Nanobody recognition of a bacterial TIR domain

The target was a toll/interleukin-1 receptor (TIR) domain-containing protein from Pseudomonadota, possibly a single domain of it. The binding site spanned helices, strands and loops, mixing acidic side chains with exposed hydrophobic ones. Nothing was assayed: all structures and effects on binding were computed predictions.

Target sequence: MAILLDTLSTYSTRFSKSANNYNFTLRPKKVFLCHSHRDSQYVEGFIQLLKEENIEVYVDWQDETMPEKPNRETASKIQQKIQEADYFFFLATPNSVKSRWCPWEIGYADGVKKYESIFIIPTQDKYGTYYGNEYLELYQMIDRSSKGNLCFWKPFEEYGKLLVSLKY

Starting nanobody: QVKLEESGGGLVQAGRSLRLSCAASEHLLNFWVMGWFRQAPGKERESVAVIFRVGGRTSYADSVKGRFTISRDNAKKTLYLQMNSLKPEDTAVYYCAAQRSSRDRSVSWGQGTQVTVSS

The predicted pose of the binder on its target:
Amino acid sequence: MAILLDTLSTYSTRFSKSANNYNFTLRPKKVFLCHSHRDSQYVEGFIQLLKEENIEVYVDWQDETMPEKPNRETASKIQQKIQEADYFFFLATPNSVKSRWCPWEIGYADGVKKYESIFIIPTQDKYGTYYGNEYLELYQMIDRSSKGNLCFWKPFEEYGKLLVSLKY
Amino acid sequence: QVKLEESGGGLVQAGRSLRLSCAASEHLLNFWVMGWFRQAPGKERESVAVIFRVGGRTSYADSVKGRFTISRDNAKKTLYLQMNSLKPEDTAVYYCAAQRSSRDRSVSWGQGTQVTVSS
């Protein structure tokens, strides 16, 4: 089941920027979260959802050194962050699927990262519209199992693995 | 419903080579991922090699890296597994598999071809 956008909105109400203190002793997984700049609430909701599932991730949009607008310097910094991350996640929303920048980031990630580190997070709005279109279906997905757990599915696997188990 | 038919199995001496073929009833580009699996007697089926539609990327089990090569011929609708430097532990029934998309988790399987590697 895709994550409902309203669920992300609800989680965002518990999000606190000052409370996002990464524990470097435990070295959380670094995630580059590809998203639309128009989706800050959904991004905050997703980070909070992962935190409540005991999944600690570093997300790129919180990096104060990121340039504000796309240009050659921004592209170079994004490419560096994608290469450095342990995982590449794409949050598929109405805004991000219409973005021209996000497909470029996916294409770069596909070129430089192992397939196993690339994931699509499909979402669904309150009208039942699903965001995770045909080309995104070429990548592994993070969604909910029939029991409501956040899972990912590897190629050819019948059963999902709990997202908390994600590693090399 | 795609039909997958394996061929090229048989008895082969250790250290020799064998090439498996998997003929598909439709274009290989219809699948986001195709692969070869094997099942030895008394063991669970395991992934051997996977090839993705995007970029033609491949992935291999550690036990076969450097010895096996997965490839495809889109014009012939055929998936291949080149198996070099065969070992007795490679003895298994080998299956071709295909999956259309990551959203549709159903898998199409071939009926399998026996590979037996003698010492």
């Amino acid at each position: 089941m895709a994550i409902l956008l309203d669920t992300l909105s609800t989680y965002s109400t518990r999000f606190s920027k000052s409370a996002n203190n990464y524990n470097f002793t435990l070295r959380p997984k670094k995630v580059f979260l590809c998203h639309s700049h128009r989706d800050s609430q959904y991004v905050e909701g997703f980070i909070q959802l992962l935190k409540e599932e005991n999944i600690e991730v570093y997300v790129d949009w919180q990096d104060e050194t990121m340039p504000e607008k796309p240009n050659r310097e921004t592209a170079s910094k994004i490419q560096q962050k994608i290469q450095e991350a342990d995982y590449f996640f794409f949050l598929a929303t109405p805004n991000s699927v219409k973005s021209r920048w996000c497909p470029w980031e996916i294409g770069y990630a596909d070129g430089v990262k192992k397939y196993e580190s690339i994931f699509i997070i499909p979402t669904q709005d309150k009208y039942g519209t699903y965001y995770g279109n045909e080309y995104l279906e070429l990548y592994q997905m993070i969604d909910r199992s029939s029991k409501g757990n956040l899972c990912f599915w590897k190629p050819f696997e019948e059963y999902g693995k709990l997202l908390v188990s994600l590693k090399y | 419903q795609v039909k997958l038919e394996e061929s090229g199995g048989g008895l082969v001496q250790a250290g020799r080579s064998l090439r498996l073929s998997c003929a598909a009833s439709e274009h290989l580009l219809n699948f986001w991922v195709m692969g070869w699996f094997r099942q030895a007697p008394g063991k669970e089926r395991e992934s051997v090699a996977v090839i993705f539609r995007v970029g033609g990327r491949t992935s291999y089990a550690d036990s076969v890296k450097g010895r096996f090569t997965i490839s495809r011929d889109n014009a012939k609708k055929t998936l291949y597994l080149q198996m070099n430097s065969l070992k007795p532990e490679d003895t298994a029934v080998y299956y071709c598999a295909a999956q259309r998309s990551s959203r549709d988790r159903s898998v199409s399987w071939g009926q399998g071809t026996q590979v037996t590697v003698s010492s």

Initially, binder V33, F37, V50, A97, Q99 and V107 surrounded target F156. Binder R57, R103 and R105 formed salt bridges with target D110, E137 and D143, respectively. Each mutant was made from, and compared with, the best design so far, called the parent sequence.

1. Together, V33T and S59G appeared to leave predicted affinity far lower. In CDR1, V33 had rested against target P155 and F156, while S59 in CDR2 only grazed target E116. The mutant could not be placed reliably. A hydroxyl beside those nonpolar rings may have been costly, although the substitutions were not tested separately.

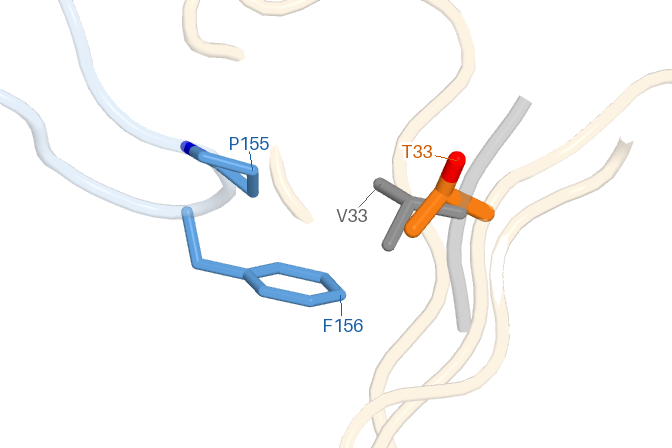
V33T is overlaid on the earlier pose near target P155 and F156, with the old side chain gray, the new one orange and target residues blue. Dashes in these pictures mark polar contacts in a single prediction; a bond that most other predictions lack is treated as absent in the text.

2. The CDR3 pair S102M and R103V had essentially no effect on predicted binding and was not kept. M102 exchanged hydrogen bonds to the backbone of target E137 and Y139 for packing against L136, Q140, M141 and W153. V103 lost all of the arginine's steady contacts, and binder R105 lost its salt bridge, but binder R53 now paired with target E137. Gains and losses may have cancelled.

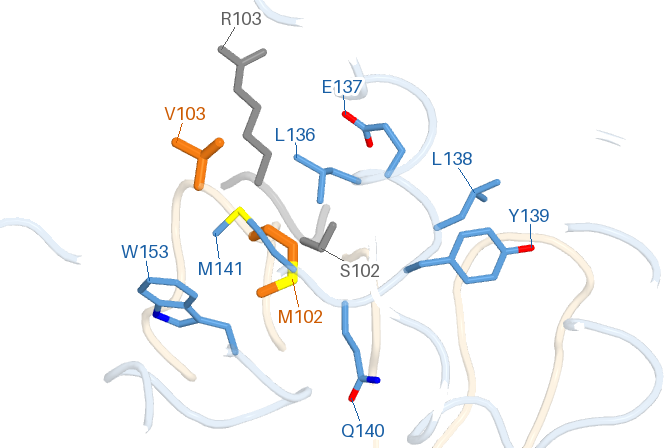
S102M and R103V are shown with target L136 through M141 and W153.

3. In the S106Y mutant, modelled recognition improved, making it the parent sequence. Neither residue at this CDR3 position touched the target steadily, so direct contact did not explain the gain. Elsewhere, binder R53 hydrogen-bonded to the backbone of target E137 in place of binder S102, and binder W32 traded target L138 for Q140.

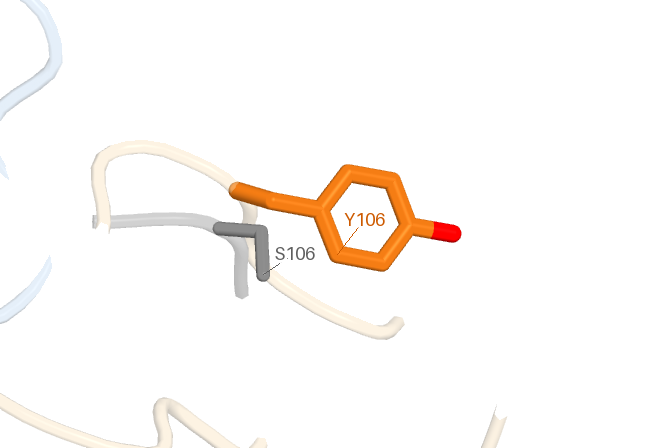
S106Y is shown with no target residue close enough to draw.

4. Once W32R and V107I were in the sequence, predicted affinity was higher, and both were carried forward. In CDR1, W32 had lain against target Y115, E137, Y139, Q140 and P155. Arginine still touched E137 and P155 and added hydrogen bonds to the backbone of E137 and Y139, a role suited to its guanidinium group. In CDR3, I107 retained target F156 and added packing and a backbone hydrogen bond to E158. The pose shifted too, bringing binder F52 against target L138 and binder V54 against target Y135. Neither substitution could be credited alone.

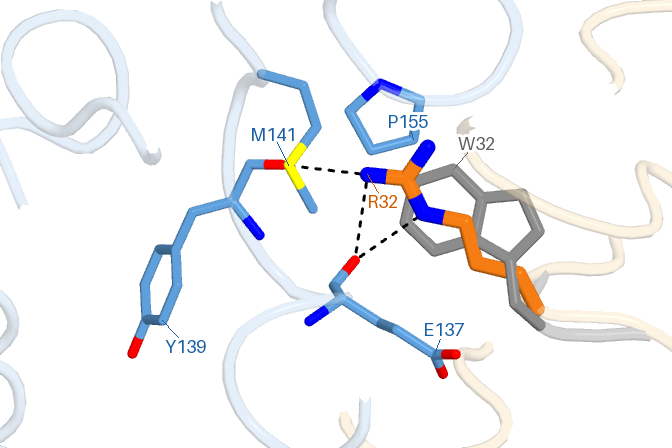
W32R is shown near target E137, Y139 and P155, with the old binder overlaid on the new pose.

5. Against the parent sequence, R53P lost heavily on predicted affinity. This CDR2 arginine had formed a salt bridge with target E137, and the mutant had no dependable binding pose. Besides removing the charge, proline restricts the backbone and may have distorted the loop.

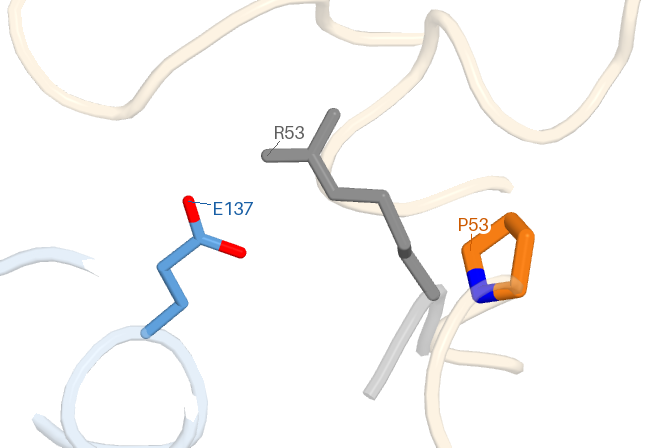
R53P is overlaid on the earlier pose beside target E137.

6. V54I seemed to leave computed affinity much lower. The CDR2 valine had fitted against target E134, Y135 and L138, whereas isoleucine kept only L138. Since both are hydrophobic and branched, the loss suggested little room for an extra carbon.

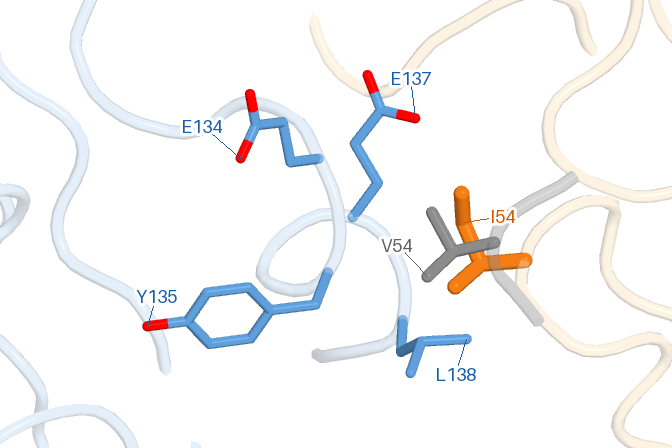
V54I is shown with target E134, Y135, E137 and L138.

7. V54R greatly weakened predicted binding. Of the valine's partners, arginine retained only target Y135, and it formed no salt bridge with the nearby acids. Compact shape apparently mattered more here than complementary charge.

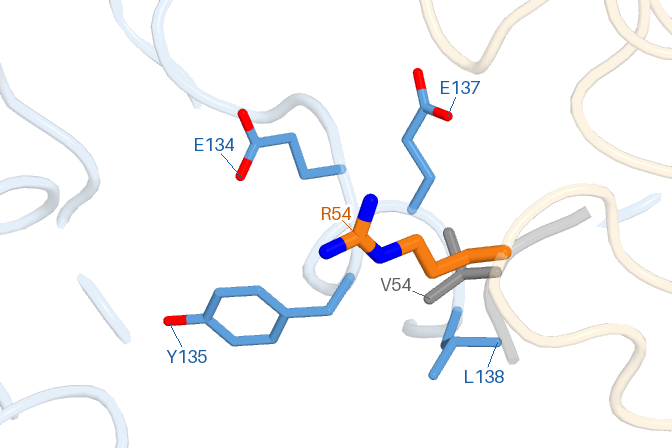
V54R is shown with target E134, Y135, E137 and L138.

8. In the R105L mutant, modelled recognition was far poorer than in the parent sequence. The CDR3 arginine had paired with target D143 while lying against W153. Leucine offered nonpolar surface but no charge, which may explain why no convincing pose emerged.

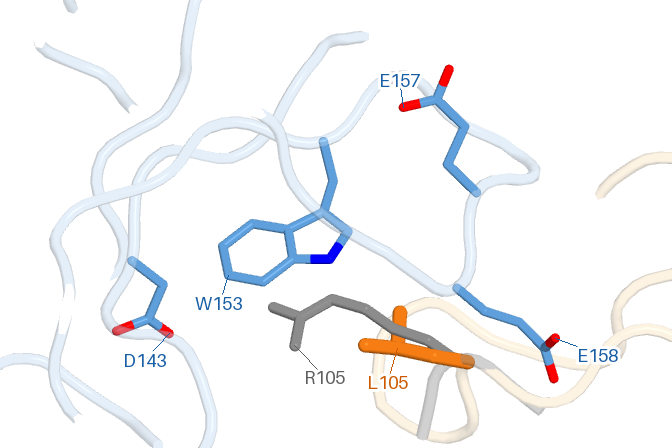
R105L is shown with target D143, W153, E157 and E158.

9. With G35A in the sequence, expected affinity was much lower. The CDR1 glycine had just brushed target F156, and the mutant's placement was uncertain. Even one added methyl group may have crowded the space that received the ring.

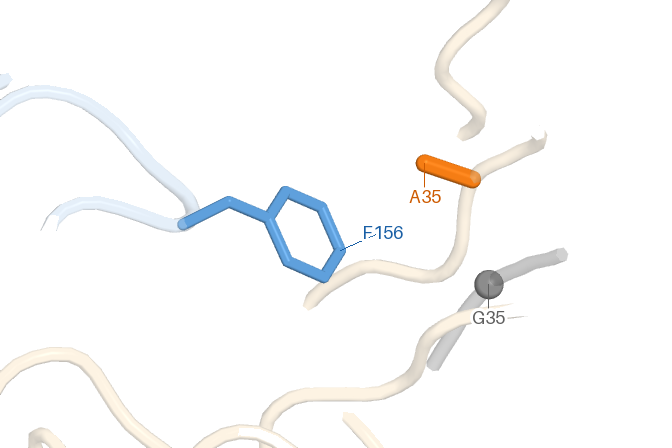
G35A is shown beside target F156.

10. Compared with the parent sequence, S102Y lost by a wide margin on predicted affinity. The serine had hydrogen-bonded to target Y130 and touched M141. Tyrosine packed against L136 and M141 without that bond, and binder R32 lost its hold on target E137 and Y139. The bulky ring probably disturbed the neighbouring polar contacts.

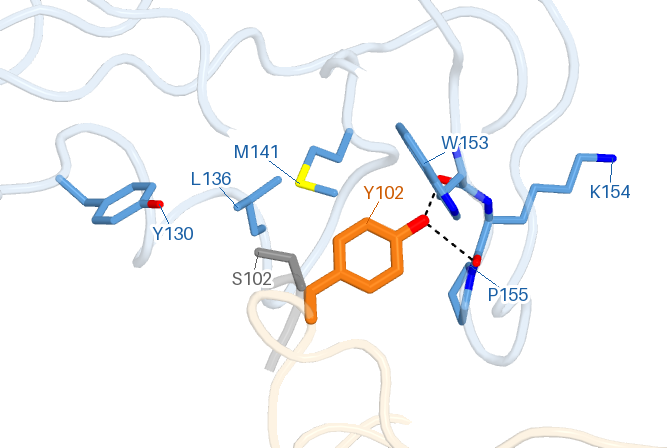
S102Y is shown with target Y130, L136, M141 and W153.

11. R105P appeared to leave modelled affinity far lower. Proline touched target E158 instead of D143 and W153. Binder R103 took over the salt bridge to D143, apparently without compensating, while binder R32 lost its bond to the backbone of target E137 and binder V54 left target Y135.

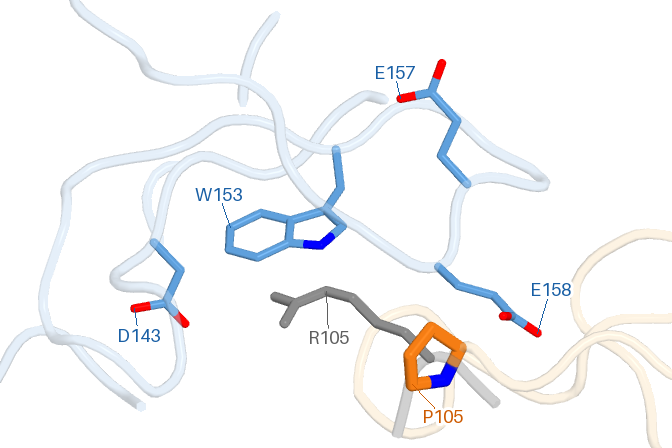
R105P is shown with target D143, W153, E157 and E158.

12. R103M weakened predicted binding. Both side chains rested against target Y130, so the contacts did not account for the difference. Removing a positive charge near an acidic surface was one possible cause.

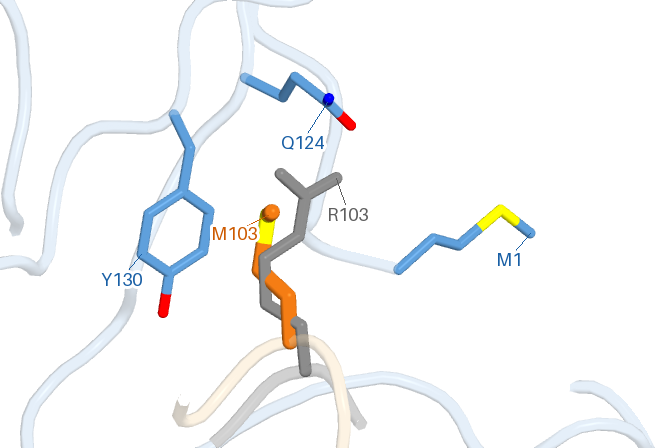
R103M is shown with target Q124 and Y130.

13. In the S102R mutant, computed recognition was poorer than in the parent sequence. Arginine kept target M141 but exchanged the hydrogen bond to Y130 for bonds to the backbone of E137 and Y139. Binder R32 lost its own bond to Y139 and replaced binder R53 in the salt bridge with target E137. R102 and R32 may have competed for the same stretch of backbone.

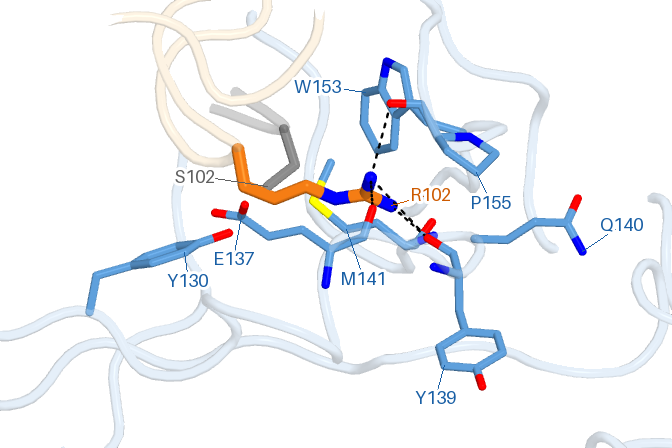
S102R is shown with target Y130, E137, Y139 and M141.

14. Once L29D was introduced, predicted affinity was higher, and this mutant became the parent sequence. Neither residue at this CDR1 position made lasting contact with the target, suggesting an indirect effect. Target E137 switched its salt bridge from binder R53 to R32 and gained hydrogen bonds from the side chain and backbone of binder S102.

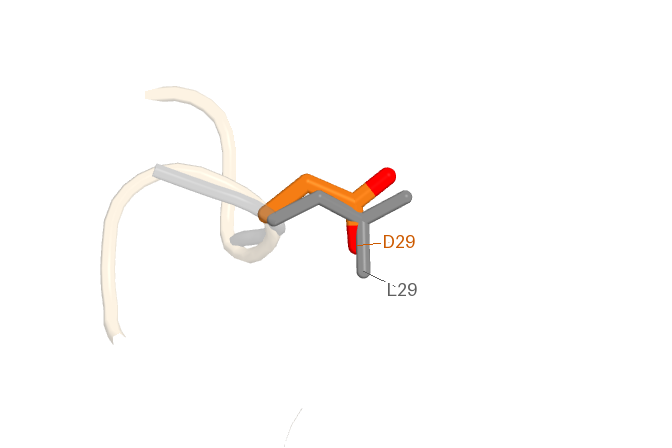
L29D is shown with no target residue close enough to draw.

15. Against the new parent sequence, R105I lost heavily on predicted affinity. Arginine had still engaged target D143 and W153, whereas isoleucine gave no reliable pose. As with leucine and proline, a shorter, uncharged side chain seemed unable to serve both partners.

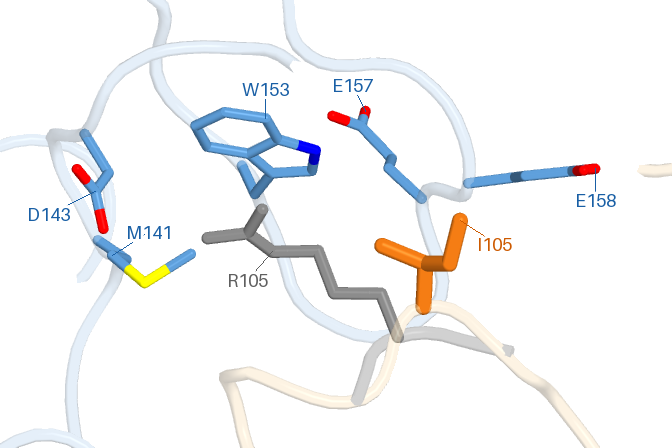
R105I is shown with target M141, D143 and W153.

16. R57V with S102P seemed to leave predicted affinity about where it was, and the pair was not kept. In CDR2, V57 retained target L138 but lost the salt bridge to D110. P102 retained target M141 but, lacking hydrogen-bond donors, gave up the bonds to Y130 and E137. Binder R53 replaced R32 in pairing with target E137, and binder V54 gained target E134, perhaps offsetting those losses.

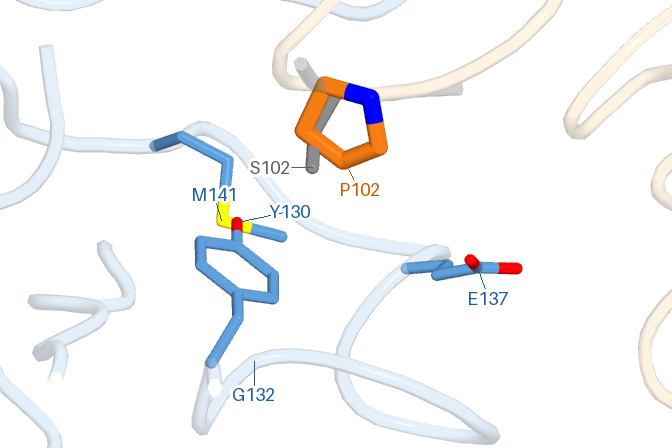
S102P is shown with target Y130, G132, E137 and M141.

The best design carried L29D, W32R, S106Y and V107I. It was predicted to bind far better than the starting nanobody, through a confidently modelled interface.

Final sequence: QVKLEESGGGLVQAGRSLRLSCAASEHLDNFRVMGWFRQAPGKERESVAVIFRVGGRTSYADSVKGRFTISRDNAKKTLYLQMNSLKPEDTAVYYCAAQRSSRDRYISWGQGTQVTVSS

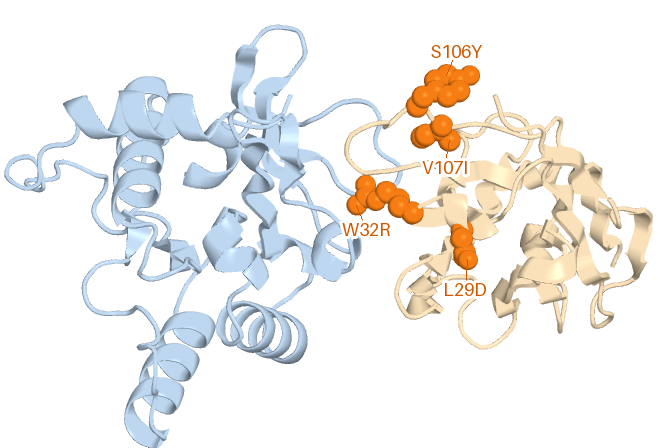
The final complex is shown with the target pale blue, the binder pale orange and side chains that differ from the start as orange spheres.

The predictions favored a largely nonpolar pocket for target F156, built from binder V33, F37, V50, A97, Q99 and I107, with glycine at position 35. They also favored a compact valine at binder position 54 against target Y135 and L138, and arginine at 105 to engage both target D143 and W153. Around target E137 and Y130, the preferred binder residues were R32 (introduced together with I107), S102 and R103. Binder D29 and Y106 appeared to help indirectly, while the salt bridge from R57 was dispensable in one paired substitution.

The changes to avoid, by these predictions, were added bulk at binder positions 35 and 54, proline at 53, nonpolar residues at 105, methionine at 103, and V33T combined with S59G. At position 102, tyrosine and arginine were disfavored, whereas methionine and proline, each tried only alongside another substitution, brought no net gain.